Q: The target is a TerB family tellurite resistance protein from Bacteroidota, and the starting design is a 94-residue minibinder.

Target: MIPELKNLTESEIDLLKKIPAMVTILIAGADEEISKSELKEAINLTKIKQSKARKELLSYYQDIAPDFEKSLNELLDSYPKEAEVRSKQVVEEIERLNDILKKVDKNWAIQFVDSMKDIAKKVAEAAGGVFGYLSIGYEESKLIDLKMIKVSD

Starting design: SLKEELSNYQTLGKAAEKYMEKLEKKKDVKKSKAALERADYALVQIKNLYNAAKKSDDPADKALLDDVKDAYKDWEDKKVDMEKILKAAEKANS

Predicted structure:
């Protein structure tokens, strides 16, 4: 149970639980082939965060981490194989988070987004795929910063 | 912020190092050309970041100038490595 999410619908909670996997797929996924070694960084980070994340996020990570590897692989299998098509779909689904984050405690939302940015950074550094992902002129920094996610001030 | 932009290009630099390992293995000419073009784009963006930090009235932004110069040099070195990777890929596919 994740107390901080008590005011959300089941489908909203389900999306929030998938965000770390979606971020991993987006950032690792520049090639049509995402190797298991590229996913291992996200799996290890999620395991570590069960005890090492910010206090506000411990319930969240303790809830998602036991099944994270299975959920990540199932989610990856559900997306189109072509990287450009997949990335657009993942970004659109992540953007649904913006309305949801308005419904949770503001400090929790800020900590959650900072934690997702940490995952994005670590996956980018370990996998490298994000660099090969984008057409010339597209700003890769927008993906690493997860600019599609907004916490209103 | 200019500090966040710098951090992102430092992270992209590490991602580029990992990506170059894949390029060396695959010998993919198209992807190696794209990587080189992306390094050129990064150099343009980091130069713009330097100019913005230099013009800023904020001491925190001006304090970034040496780190931005270092990032630019690091990306110049990556461009040289990507040129070598492209040449090797072209040779392997000739």
């Amino acid at each position: 149970m994740i107390p901080e999410l008590k005011n959300l619908t089941e489908s909203e909670i389900d999306l929030l639980k998938k965000i770390p996997a979606m971020v991993t797929i987006l950032i690792a996924g520049a090639d049509e082939e995402i190797s298991k070694s590229e996913l291992k960084e996200a799996i290890n980070l999620t395991k570590i965060k069960q005890s090492k994340a910010r206090k506000e996020l411990l319930s969240y990570y303790q809830d998602i981490a036991p099944d994270f590897e299975k959920s990540l692989n199932e989610l990856l299998d559900s997306y189109p194989k072509e990287a450009e098509v997949r990335s657009k779909q993942v970004v659109e689904e992540i953007e649904r988070l913006n309305d949801i984050l308005k419904k949770v405690d503001k400090n929790w939302a800020i900590q959650f987004v900072d934690s997702m940015k940490d995952i994005a950074k670590k996956v980018a550094e370990a996998a490298g795929g994000v660099f090969g992902y984008l057409s010339i002129g597209y700003e890769e920094s927008k993906l690493i910063d997860l600019k599609m996610i907004k916490v209103s001030d | 912020s200019l500090k966040e932009e710098l951090s992102n290009y430092q992270t992209l630099g590490k991602a580029a190092e990992k990506y170059m390992e894949k390029l060396e293995k695959k010998k993919d000419v198209k992807k190696s050309k794209a990587a080189l073009e992306r390094a050129d784009y990064a150099l343009v963006q980091i130069k713009n970041l330097y100019n913005a930090a230099k013009k800023s009235d904020d001491p925190a932004d001006k304090a970034l100038l040496d780190d931005v110069k270092d990032a630019y040099k690091d990306w110049e070195d990556k461009k040289v490595d990507m040129e070598k990777i492209l040449k090797a890929a072209e040779k392997a596919n000739s």

How does the binder sit?

A: Helix 1 supplies most of the contacts. Its T11, L12 and A15 lie against a target surface formed by K121, A124, E125, E140 and I144. The binder's A16, Y19, R38, W75 and M82, drawn from all three helices, gather around target F131, and R38 also forms a salt bridge with target E140. Every structure and effect on binding here is a computed prediction, not a measurement.

Q: Binder A15 rests against target A124. What does A15Y do?

A: It is predicted to weaken binding greatly, and the binder has no reliable placement. Alanine probably lets the helix approach closely, leaving too little room for an aromatic ring.

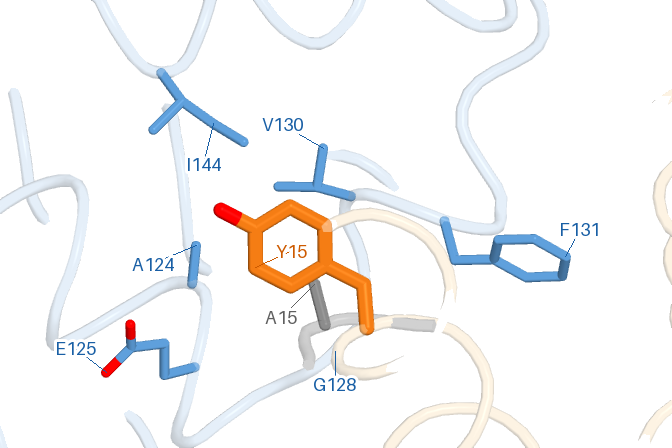
A15Y, with the old side chain gray, the new one orange, and target residues including A124, V130 and F131 blue. Only one of the repeated predictions is pictured each time, with dashes for its possible hydrogen bonds; the description keeps to bonds found in a majority of the models.

Q: What about T11V+A39I+V80K? T11 touches target K121, E125 and I144, A39 grazes target F131, and V80 has no consistent partner.

A: It ranks worse than the start. V11 loses target E125, while I39 meets F131. Elsewhere, binder K26 gains a salt bridge, K31 loses one, and M82 leaves target F131. Removing threonine's hydroxyl beside a glutamate may hurt, but the substitutions cannot be separated.

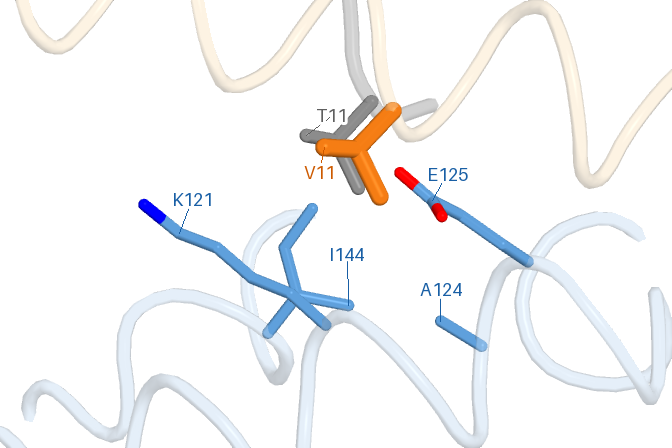
T11V beside target K121, A124, E125 and I144.

Q: L12 contacts target E140 and I144, K18 target A126, and M82 target F131. How does L12F+K18R+M82R fare?

A: Far worse in the ranking, with no dependable binding arrangement. Phenylalanine may crowd the interface, or R82 may bring an unwelcome charge beside the target's aromatic ring.

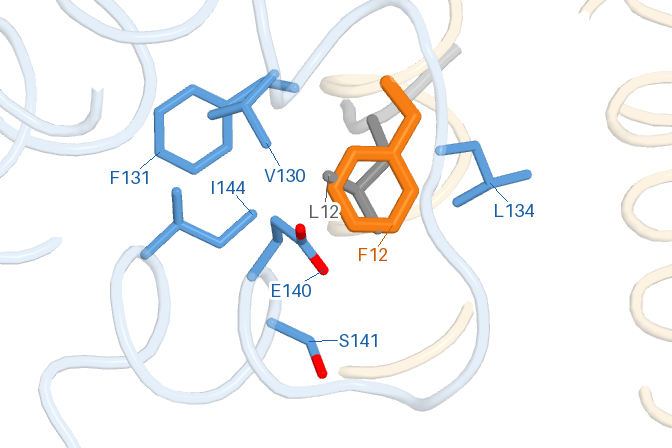
L12F near target F131, E140, S141 and I144.

Q: Y19 lies over target G128, F131 and G132. What happens with Y19A?

A: The complex is predicted to be strongly destabilized, and its geometry becomes uncertain. Glycines expose backbone that a flat ring can cover, and alanine is probably too short to replace that contact.

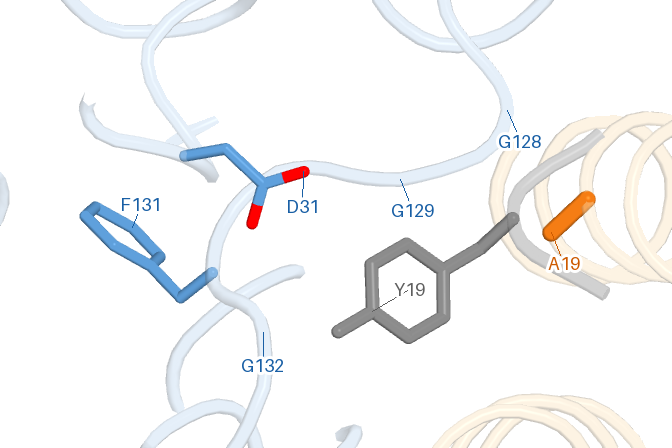
Y19A with target G128, F131 and G132.

Q: Q45 makes no lasting contact with the target. What does Q45M do?

A: It ranks worse. M45 also stays clear, but binder Y19 loses target G128, and binder K22 loses its salt bridge to target E38. The contacts do not explain how the effect travels.

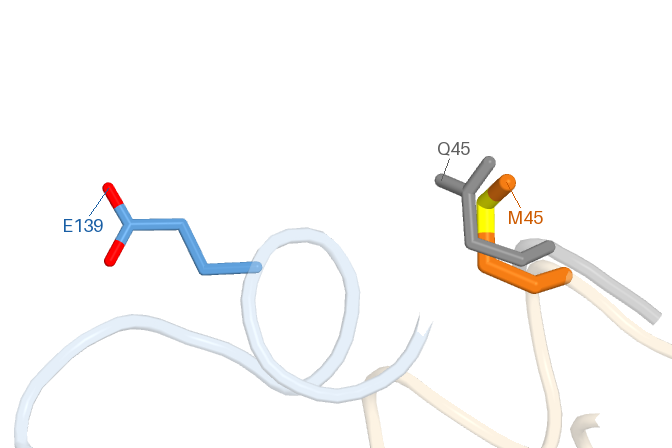
Q45M and target E139.

Q: N8 touches target S141 and hydrogen-bonds to target D145. And N8H?

A: Predicted binding weakens sharply, leaving no trustworthy picture of the contacts. The bulkier, rigid histidine ring may not fit where the small amide does.

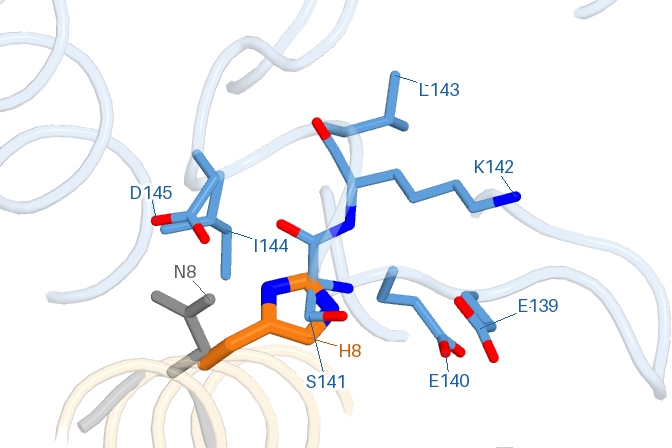
N8H, overlaid on the earlier design's pose, near target S141, I144 and D145.

Q: The next step is A16S+K26E+Y41H. A16 touches target F131, K26 has no regular partner, and Y41 leans on target E139. What follows?

A: The combination is predicted to destabilize the complex. S16 keeps target F131, but H41 only brushes target G137 and Y138. Binder K22 and K31 lose salt bridges to target E38 and D31, and K22 also loses its backbone hydrogen bond. A negative charge at position 26 might disfavor that acidic patch, though any of the substitutions could contribute.

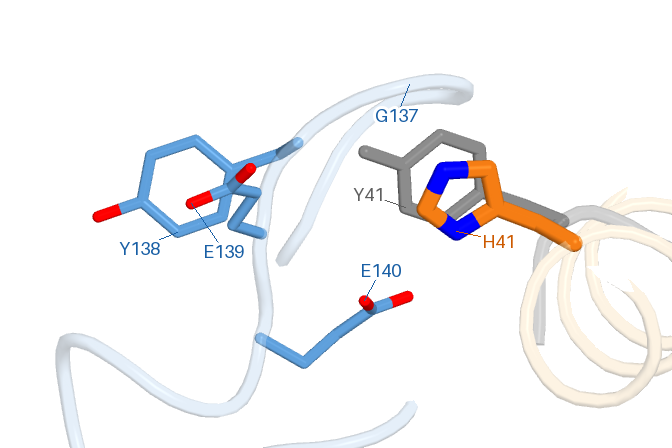
Y41H beside target G137, Y138, E139 and E140.

Q: A42, on helix 2, has no consistent target contact. What does A42Y do?

A: It ranks far better than the start and becomes the best design so far. Y42 reaches target F131, E140 and S141, hydrogen-bonding to E140. Tyrosine probably fills unused space while offering a hydroxyl to a polar partner. Binder A15 gains target F131 and binder E4 pairs with target K117, although binder K22 and K31 lose salt bridges and R38 loses a backbone hydrogen bond. Y42 is carried forward.

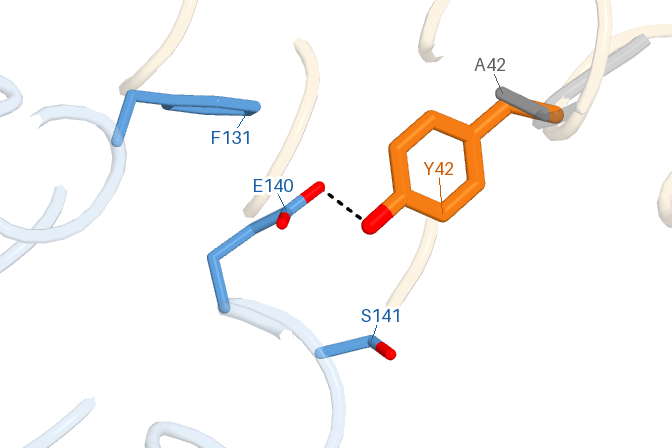
A42Y, with the old binder overlaid on the new pose, beside target F131, E140 and S141.

Q: E4 now pairs with target K117 but sits near the like-charged target D145. What about E4N?

A: The ranking is essentially unchanged, so E4 stays. N4 only skims target K121 and D145. Losing an attraction and a repulsion together may cancel out.

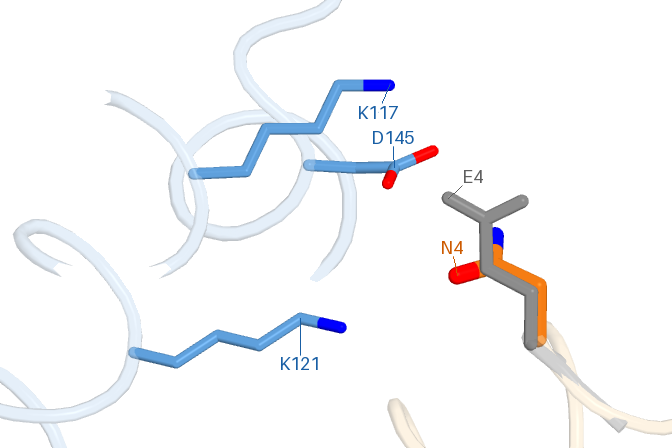
E4N with target K117, K121 and D145.

Q: T11 contacts target K121 and I144 and hydrogen-bonds to E125. K14 also touches target E125, and A16 target F131. What does T11E+K14N+A16V do?

A: It is predicted to weaken binding greatly, and no clear placement emerges. Adding a carboxylate while removing a lysine could repel target E125, and valine suits helices less well than alanine. The individual effects are unresolved.

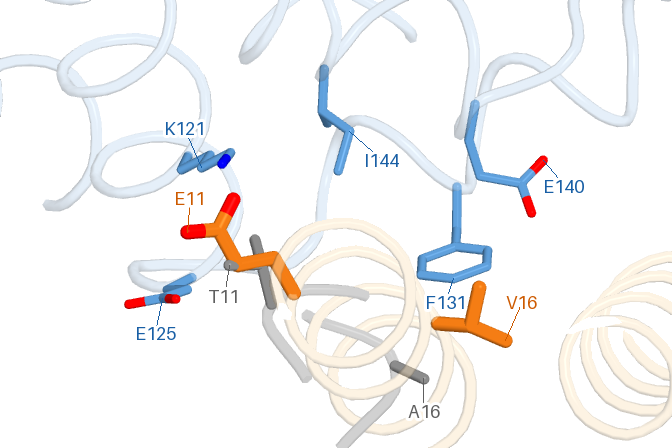
T11E and A16V, overlaid on the earlier design's pose, near target K121, E125 and F131.

Q: A60, on helix 3, does not engage the target. How does A60E compare?

A: It ranks about level with the best design so far and is not kept. E60 finds no partner either, presumably being too distant to matter.

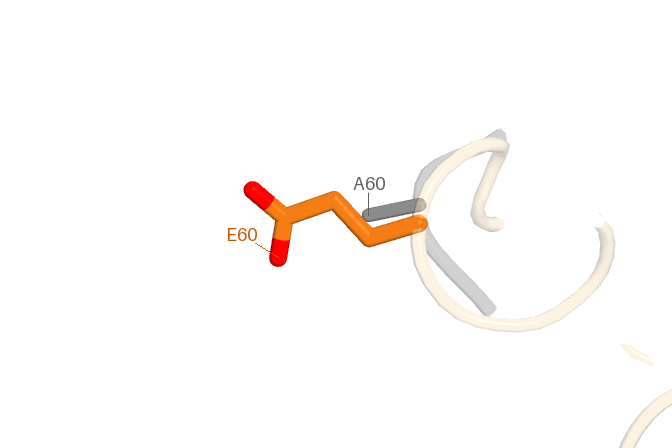
A60E, with no target residue close enough to draw.

Q: A15 touches target A124 and F131, R38 target L134 and E140, and Y42 target F131, E140 and S141. What happens with A15K+R38Y+Y42L?

A: A large destabilization is predicted, without a reliable bound structure. Lysine probably crowds position 15, while the other substitutions remove the charge and the hydroxyl that engage target E140. Any of these might suffice.

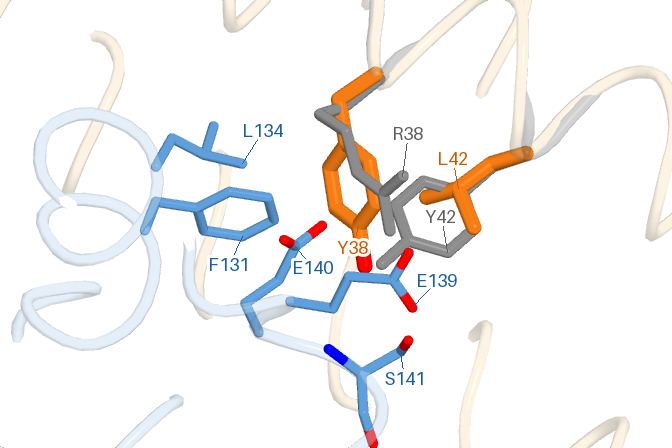
R38Y and Y42L, overlaid on the earlier design's pose, near target F131, L134 and E140.

Q: And E4S+S7D+A15D? E4 pairs with target K117, S7 grazes target K121, and A15 sits against target A124 and F131.

A: This ranks far worse, and the contacts cannot be assigned. Burying aspartate at position 15 is a plausible cause, consistent with the tyrosine and lysine variants, although only tyrosine appears there as a single substitution.

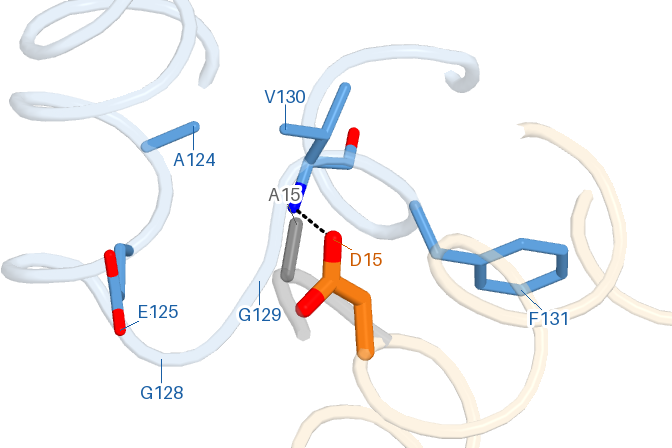
A15D among target A124, E125, V130 and F131.

Q: L2 has no regular target contact, A16 touches target F131, and A34 touches target L134. What does L2K+A16L+A34K do?

A: It is predicted to strengthen binding, so all three join Y42 in the best design so far. K2 stays off the target, L16 contacts target F131, and K34 contacts target L134. Binder K30 and K31 also meet L134, while R38 shifts from it to F131. Leucine may cover the ring more fully, and the lysines' hydrocarbon stems may cradle L134, but no single substitution can take the credit.

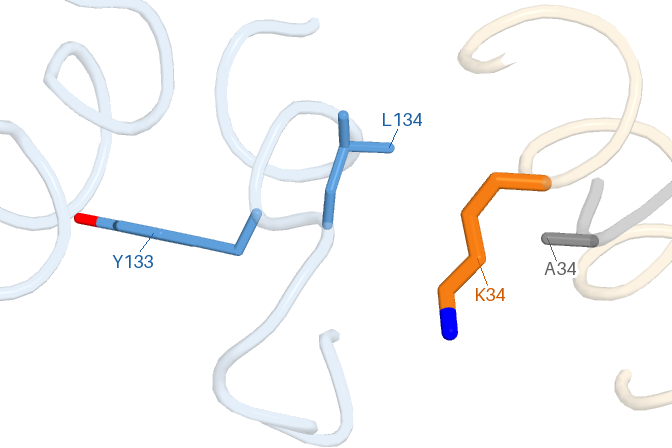
A34K beside target Y133 and L134.

Q: In this design E4 has no lasting target contact. What about E4Y?

A: Predicted binding is about the same, and E4 stays. Y4 hydrogen-bonds to target K121 and D145, and contacts appear elsewhere, including a hydrogen bond from binder K34 to the target's L134 backbone. The contacts do not explain why no gain follows.

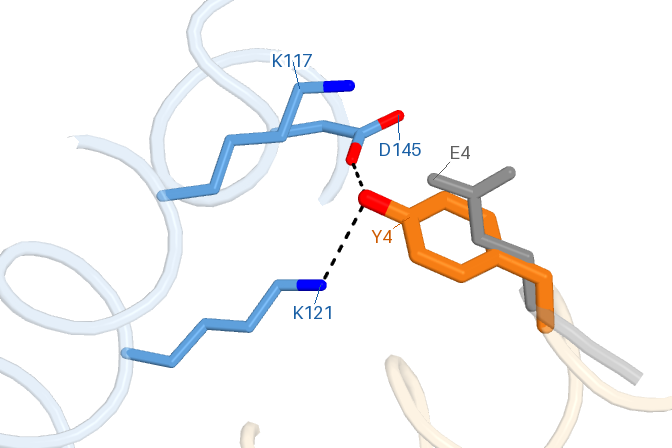
E4Y near target K117, K121 and D145.

Q: T11 contacts target K121, E125 and I144, K18 target A126 and A127, and Y19 target G128, F131 and G132. How does T11M+K18I+Y19N fare?

A: It ranks far worse, with the binder's position left uncertain. Losing the ring at position 19 is a likely cause, given Y19A, and methionine also cannot keep threonine's hydrogen bond to target E125.

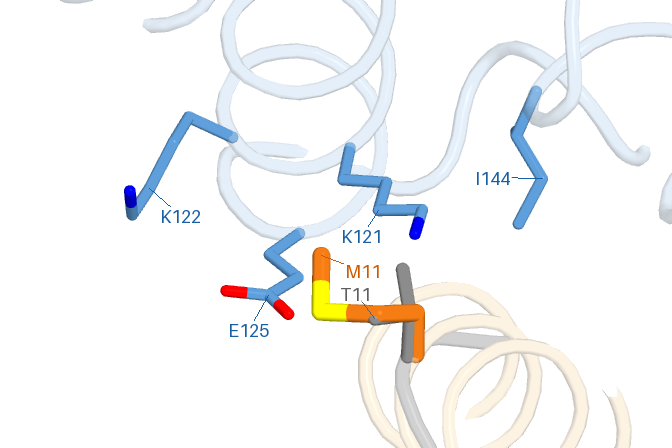
T11M, overlaid on the earlier design's pose, near target K121, E125 and I144.

Q: Which design is best overall?

A: The one carrying L2K+A16L+A34K+A42Y. It ranks far better than the start, and its interface is predicted with confidence.

Final design: SKKEELSNYQTLGKALEKYMEKLEKKKDVKKSKKALERADYYLVQIKNLYNAAKKSDDPADKALLDDVKDAYKDWEDKKVDMEKILKAAEKANS

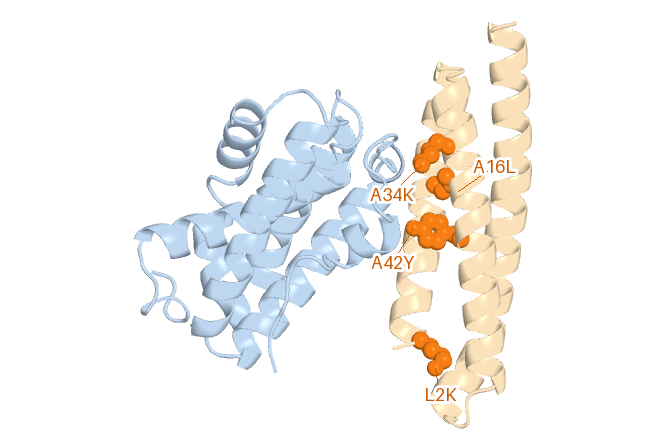
The whole final complex, with the target pale blue, the binder pale orange, and side chains that differ from the start as orange spheres.

Q: What does this target want from a binder?

A: The predictions favor close nonpolar packing around target F131 and L134, with polar partners for target E125 and E140. On binder helix 1, that means a small alanine at 15 and a tyrosine at 19, both supported by single substitutions, and asparagine over histidine at 8. T11, L12 and L16 complete that face, though their evidence comes from combined changes.

On helix 2, tyrosine at 42 gives the clearest predicted gain, reaching target E140 and S141. Binder R38 supplies a salt bridge to E140, Y41 engages target E139, and lysines at 30, 31 and 34 lie against target L134.

The predictions disfavor bulk, and probably charge, at 15, as well as loss of the ring at 19. Combinations that remove the partners of target E125 or E140 also rank worse. The substitutions at 4 and 60 make little difference, but Q45M shows that a residue without target contacts is not always free to change.